The target is an antitoxin Xre/MbcA/ParS-like toxin-binding domain-containing protein from Pseudomonadota.

Target sequence: MTENFAVQYSKVLKRATQVLGSREAAERWMAAPALGLERRRPIDMLSNAEDLEVLETFLGRIEYGVYH

Starting binder sequence: PEELYRRIRGLVRELRKNAGSDPAKVEKLKREIKRLQRELKRVAEGEPEELKQKIFEFIKIFAALVADATGEELENFLPQ

Structure prediction before any mutation:
Amino acid sequence: MTENFAVQYSKVLKRATQVLGSREAAERWMAAPALGLERRRPIDMLSNAEDLEVLETFLGRIEYGVYH
Amino acid sequence: PEELYRRIRGLVRELRKNAGSDPAKVEKLKREIKRLQRELKRVAEGEPEELKQKIFEFIKIFAALVADATGEELENFLPQ
């Protein structure tokens, strides 16, 4: 779990950094409850594939918008 | 609506960067985001229903990001 957590945290953080504009913004997002994720913290969503897909979909919507 | 979307995304990024450190800039950004969100909703009404629904989903996502960063209610950032 610890190794898998670290791997998933790094992957999501890297993606969130790209999407949110800075590593610091991404770290804050990871650690805080998000209304767009039903008040779940992204850091608490790294333990299963369903939650990981929710995170990637959320970040993709922010990055690509309506037109891709 | 794509240009509006990109402008809103940039303003939301800036707001989240300055949250907790520059209250005056955050207030200015909140006002501009609210204005652009209203414009995006208005423009979306002229789009096919499928695209309109996708645009509304983005409006909600950005409103939630602003609400999270400011500690305010989600409804404050949803266009009327």
């Amino acid at each position: 779990m610890t190794e898998n957590f670290a791997v998933q945290y790094s992957k999501v953080l890297k993606r969130a950094t790209q999407v949110l504009g800075s590593r610091e913004a991404a770290e804050r997002w990871m650690a805080a409850p998000a209304l767009g994720l039903e008040r779940r913290r992204p850091i608490d969503m790294l333990s299963n594939a369903e939650d990981l897909e929710v995170l990637e979909t959320f970040l993709g919507r922010i990055e690509y918008g309506v037109y891709h | 609506p794509e240009e509006l979307y990109r402008r809103i995304r940039g303003l939301v990024r800036e707001l989240r960067k300055n949250a907790g450190s520059d209250p005056a800039k955050v207030e200015k950004l909140k006002r501009e985001i609210k204005r652009l969100q209203r414009e995006l909703k208005r423009v979306a009404e002229g789009e096919p229903e499928e695209l309109k629904q996708k645009i509304f989903e983005f409006i909600k996502i950005f409103a939630a990001l602003v609400a999270d960063a400011t500690g305010e209610e989600l409804e404050n950032f949803l266009p009327q």

All structures and binding effects described here were predicted by computation, and none was measured in a lab.

The first variant carried R13G, in helix 1 of the binder, where Arg13 hydrogen-bonded to the backbone of target Val19 and lay against target Leu20. With R13G in place, the target was predicted to be engaged worse than by the starting design, which remained the parent (the best design so far, on which each variant was built). No reliable bound structure emerged. Glycine has no side chain to make either contact, and it may also have loosened the helix.

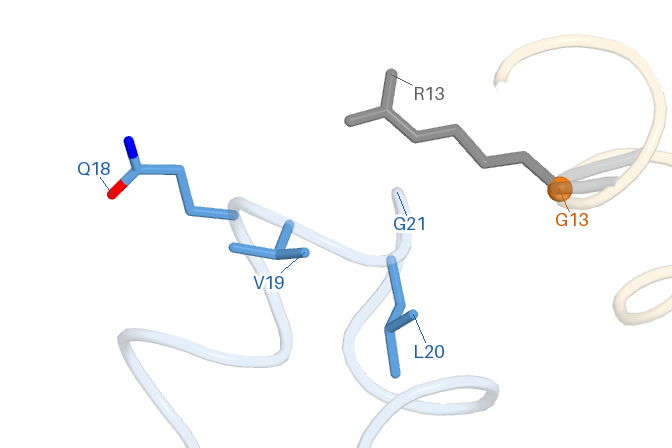
R13G laid onto the parent's pose near target Val19 and Leu20, with the old side chain in gray, the new residue in orange and target residues in blue. These views use one predicted model apiece and draw its polar contacts as dashes; the text goes by what most predictions agree on, which may be fewer bonds.

In helix 3, D68Y replaced an aspartate that touched target Ala34 and Leu35 and hydrogen-bonded to the Leu35 backbone. The result was a looser predicted binder than the parent, and it could not be placed with confidence. A tyrosine ring probably could not reproduce the short polar contact with this target loop.

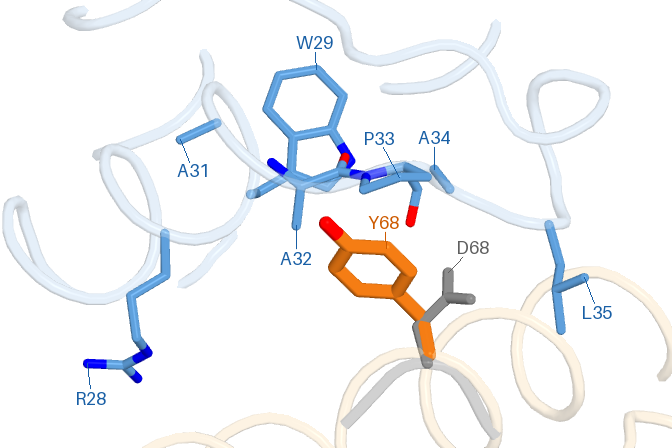
D68Y overlaid on the parent's pose, beside target Pro33, Ala34 and Leu35.

I61Y changed a helix 3 isoleucine that sat against target Phe58, Arg61 and Ile62. When the binder took on this mutation, its predicted engagement was impaired. The modelled complex was uncertain, but a long ring with a polar tip may have fitted poorly in the space isoleucine had filled.

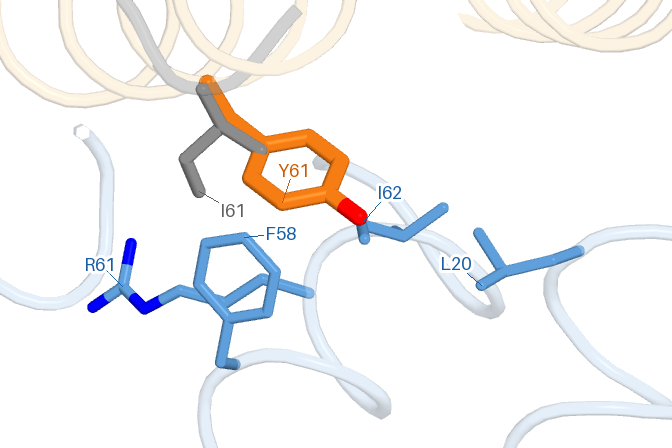
I61Y overlaid on the parent's pose, with target Phe58, Arg61 and Ile62.

The binder's own Phe58, also in helix 3, rested on target Arg61, Gly65 and Val66. Carrying F58H, the binder was expected to attach less firmly. There was no dependable pose to interpret, though histidine may have given up nonpolar contact without supplying a well-placed hydrogen bond in return.

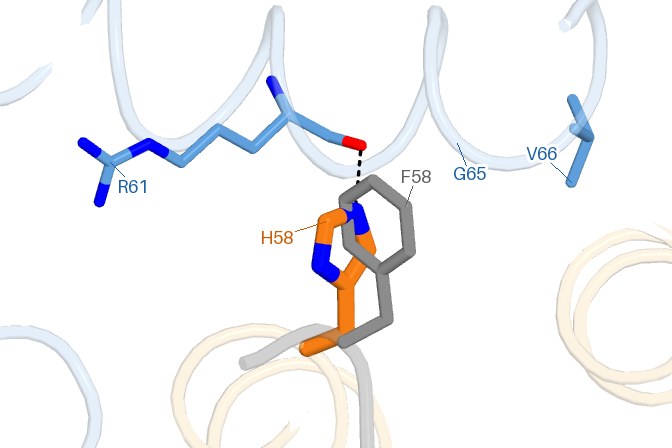
F58H with target Arg61, Gly65 and Val66.

Another variant paired R16K with F58M, replacing both that phenylalanine and helix 1 residue Arg16, whose backbone hydrogen-bonded to target Arg28. With both in place, computed engagement was worse than the parent's. The binder's position was left unresolved, and the loss could not be assigned to either mutation alone.

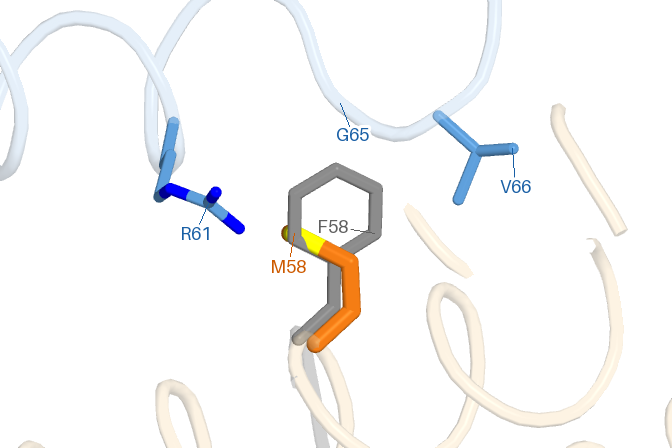
F58M laid onto the parent's pose, next to target Arg61, Gly65 and Val66.

Y5N removed a helix 1 tyrosine that hydrogen-bonded to the target backbone at Arg61, Ile62 and Gly65 and also leaned on Gly65. This variant was modelled as a looser binder than the parent, with no convincing bound arrangement. Asparagine can form hydrogen bonds too, but it was probably too short to reach the backbone at the end of this target helix.

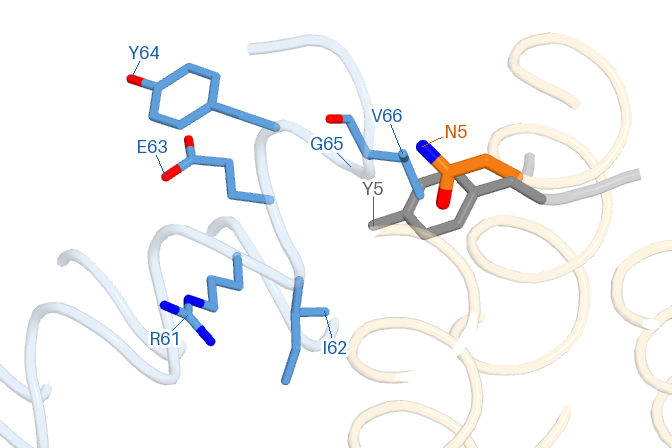
Y5N beside the target stretch from Arg61 to Val66.

A67I enlarged a helix 3 alanine that only grazed target Leu35. Once the binder took on the isoleucine, its expected engagement was impaired. No trustworthy pose was available to explain why. Crowding is one possibility, and a beta-branched residue also suits a helix less well than alanine does.

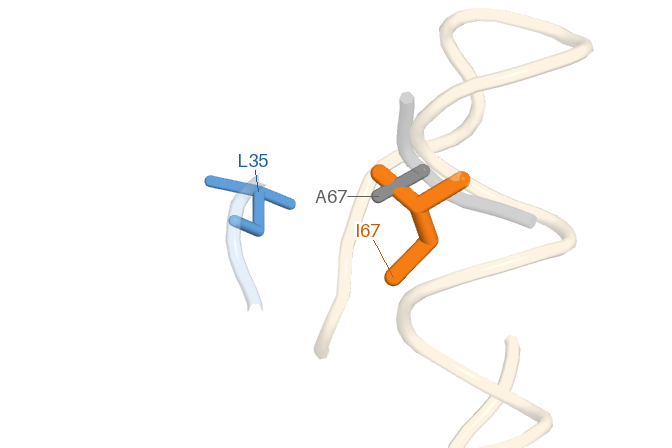
A67I next to target Leu35.

E2Y and F58Q were then tried together. In the binder, Glu2 of helix 1 touched target Tyr67, while Phe58 covered target Arg61, Gly65 and Val66. Carrying both mutations, the binder was predicted to attach more firmly, and it became the parent.

Tyr2 kept the contact with target Tyr67 and added a hydrogen bond to it from its own backbone, while Gln58 bonded to the backbone of target Arg61. Binder Tyr5 gained bonds to the backbone of target Glu63 and Tyr64, plus packing against Tyr64. Packing was lost between binder Glu57 and target Arg61, and between binder Ile61 and target Ile62. The added hydrogen bonds may have outweighed those losses, but neither mutation could be credited separately.

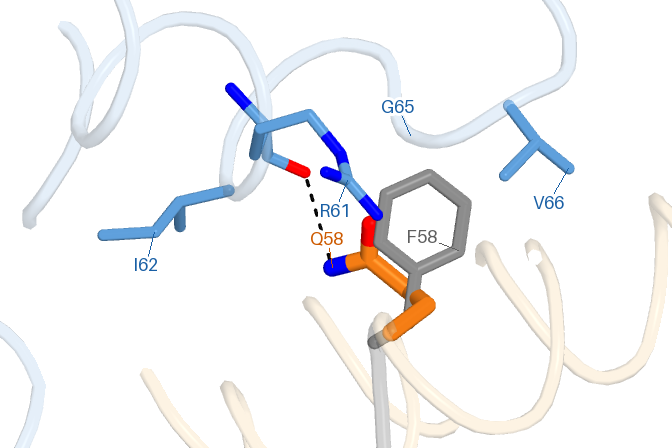
F58Q with target Arg61, Ile62, Gly65 and Val66.

L65F altered a helix 3 leucine nestled against target Phe58 and Ile62. With phenylalanine there, predicted engagement was far worse than for the new parent, and no credible complex was obtained. Both side chains are hydrophobic, so the likely problem was the size and shape of a rigid ring in a snug site.

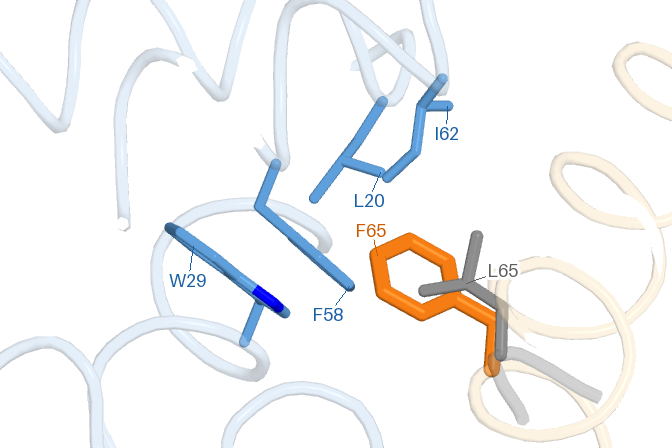
L65F among target Leu20, Trp29, Phe58 and Ile62.

R16L replaced the helix 1 arginine whose backbone bonded to target Arg28. The result was a far tighter predicted binder, which was carried forward as the parent. Leu16 kept the backbone bond and added packing against target Leu20. Nearby, binder Arg13 reached target Gly21, and binder Lys17 touched target Ser22 and bonded through its backbone to Arg28. Binder Tyr5 lost its packing on target Tyr64 and its bonds to Arg61 and Gly65. Leucine probably suited the nonpolar surface at Leu20, and removing a positive charge near Arg28 may have helped. The lysine tried earlier would have kept that charge.

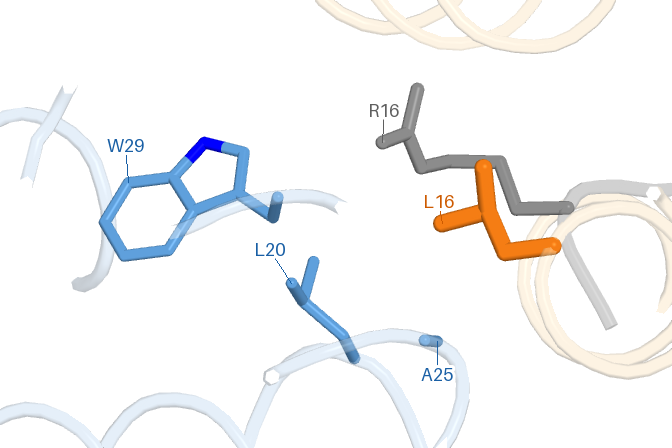
R16L with target Leu20, Ala25 and Trp29.

R13T shortened the binder arginine that now touched target Leu20 and Gly21 while bonding to the Val19 backbone. On taking threonine, the binder showed impaired computed engagement. Thr13 retained only the Leu20 contact, and binder Lys17 lost its bond to target Arg28, although Tyr5 regained contacts with target Tyr64 and Gly65. Together with R13G, this suggested that the position needed arginine's reach.

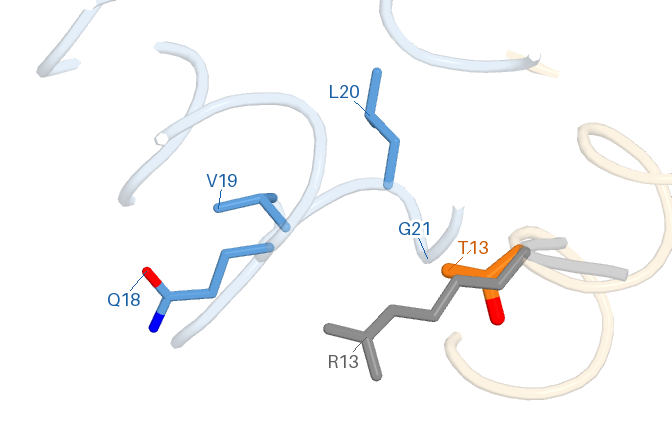
R13T beside target Gln18, Val19, Leu20 and Gly21.

G20E put a side chain on a binder loop glycine that scarcely met target Arg28. Carrying it, the binder was expected to attach about as firmly as before, so the parent was kept. Glu20 lay against Arg28 and formed a salt bridge with it, and binder Tyr5 picked up contacts with target Gly65. The cost of desolvating the charges or restricting the loop may have cancelled any gain.

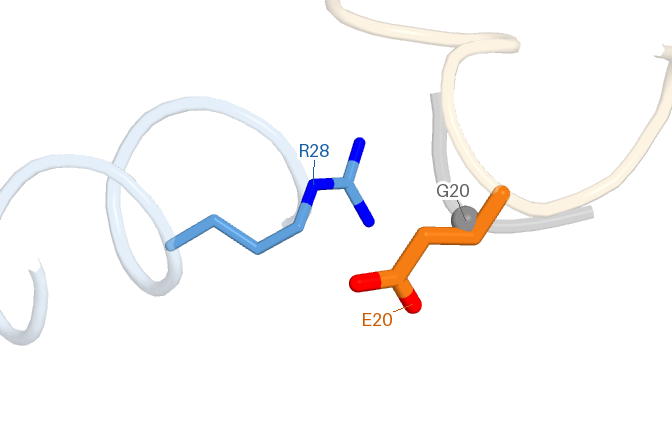
G20E and target Arg28.

D68I placed a hydrophobic residue where binder Asp68 met target Ala34 and Leu35 and bonded to the latter's backbone. With this mutation, the target was predicted to be engaged far worse than by the parent. As with tyrosine, no reliable pose emerged, which pointed to aspartate's hydrogen bond as something nonpolar bulk could not replace.

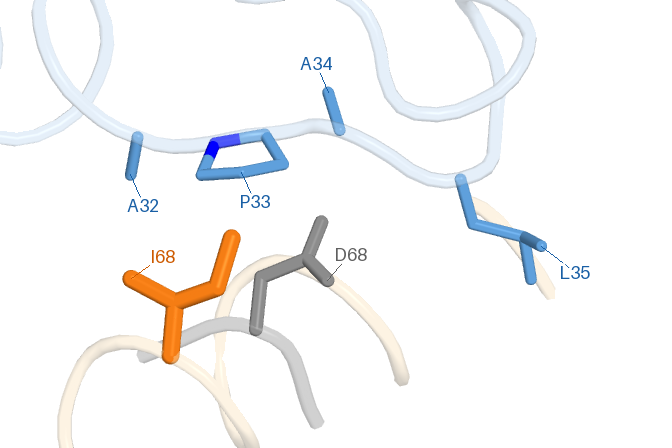
D68I near target Ala32, Pro33, Ala34 and Leu35.

A64M lengthened a helix 3 alanine in contact with target Leu35. This gave a tighter modelled binder, which became the parent. Met64 still touched Leu35 and extended to target Gly36. Its flexible, unbranched side chain probably let it cover more of the loop without disturbing neighbouring contacts.

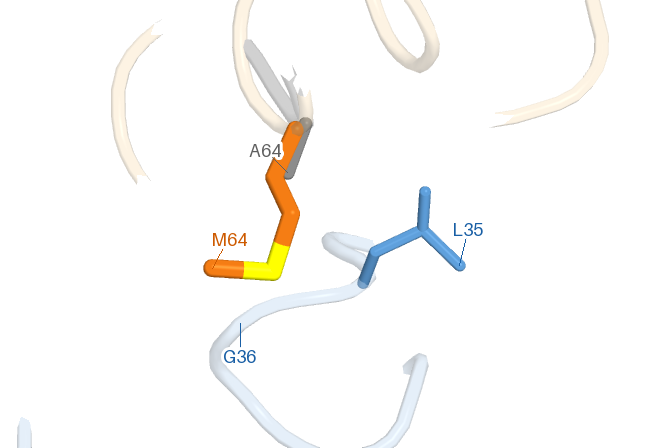
A64M with target Leu35 and Gly36.

I61W revisited binder Ile61, which by this stage packed only against target Arg61. When the binder took on tryptophan, predicted engagement was impaired. Trp61 touched target Gly36 and Phe58 as well as Arg61, but the salt bridge from binder Glu57 to target Arg61 disappeared. Given the earlier tyrosine result, a large ring here seemed to disrupt more than it added.

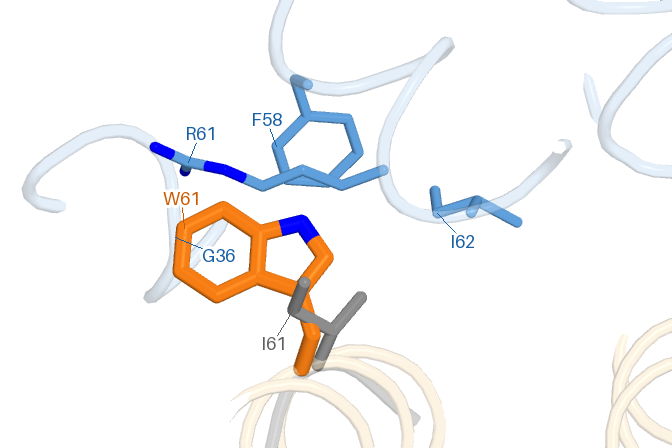
I61W among target Gly36, Phe58, Arg61 and Ile62.

Q58M exchanged the binder glutamine that bonded to the backbone of target Arg61. Carrying methionine, the binder was computed to attach with about equal firmness, and Gln58 stayed. Met58 lay across target Arg61, Gly65 and Val66, much as phenylalanine had. Binder Glu57 regained packing against Arg61, while Tyr5 lost its bond to target Glu63. Packing and hydrogen bonding apparently traded about evenly.

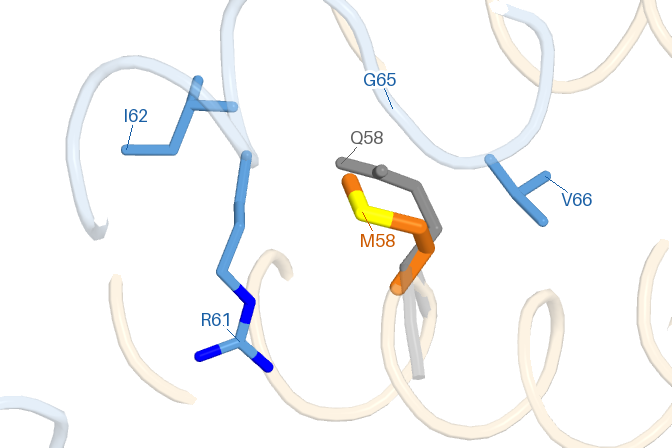
Q58M with target Arg61, Ile62, Gly65 and Val66.

G20E was tried again, now on the Met64 parent, where binder Gly20 still only brushed target Arg28. With glutamate in place, predicted engagement was about as good as the parent's, and the mutation was not kept. This time Glu20 touched Arg28 without a salt bridge, suggesting that the charge pairing was marginal.

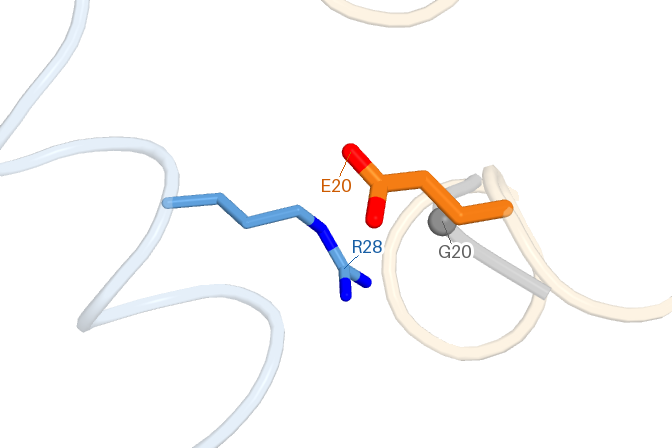
G20E beside target Arg28.

I55S swapped a helix 3 isoleucine resting on target Val66 for a small polar residue. The resulting binder was predicted to be tighter, and it became the parent. Ser55 hydrogen-bonded to target Tyr67 and packed against it, and binder Pro1 and Gln58 also gained contact with that tyrosine. The smaller side chain plausibly made room for the ring while offering it a polar partner.

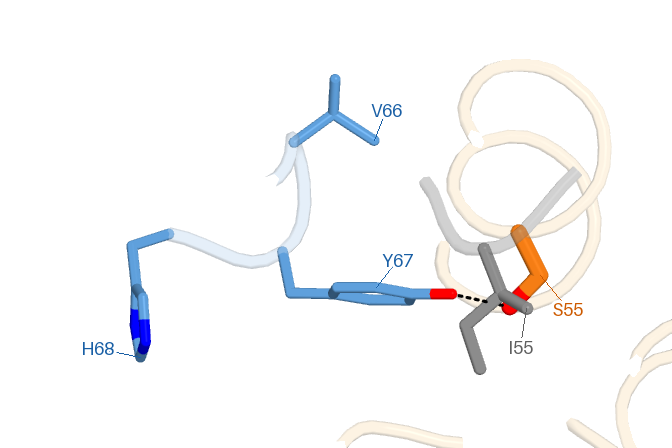
I55S with target Val66, Tyr67 and His68.

That variant was the best overall. It carried E2Y, R16L, I55S, F58Q and A64M, had a confidently modelled interface, and was predicted to bind far better than the starting design.

Final binder sequence: PYELYRRIRGLVRELLKNAGSDPAKVEKLKREIKRLQRELKRVAEGEPEELKQKSFEQIKIFAMLVADATGEELENFLPQ

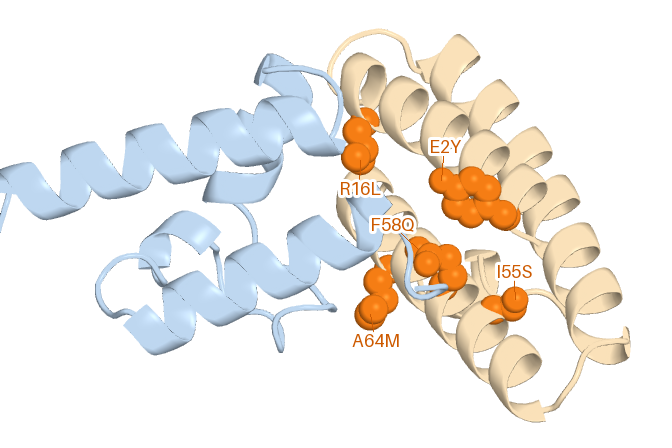
The whole final complex, with the target in pale blue, the binder in pale orange and side chains that differ from the start as orange spheres.

Overall, the predictions favored a binder that hydrogen-bonded to the target's exposed backbone and fitted its nonpolar patches closely. In helix 1, that meant Tyr5 reaching the target backbone from Ile62 to Gly65, Arg13 reaching that of Val19, and a leucine at position 16 against target Leu20. Binder Arg9 also bonded to the backbone of target Glu63, though it was never varied.

In helix 3, they favored Asp68 for the backbone of target Leu35, a flexible methionine at 64 over the same loop, and medium-sized aliphatic residues at 61 and 65 facing target Phe58, Arg61 and Ile62. A small polar residue at 55 suited target Tyr67, and binder Glu57 paired with target Arg61. Glutamine and methionine served about equally at binder position 58. The value of Tyr2 remained unclear, since it was never tested alone and made no contact in the final model.

The predictions argued against shortening binder Tyr5 or Arg13, putting aromatic rings at 61 or 65, replacing Asp68 with hydrophobic bulk, or using histidine at 58 or isoleucine at 67. An acidic residue at binder position 20, opposite target Arg28, brought no clear predicted benefit.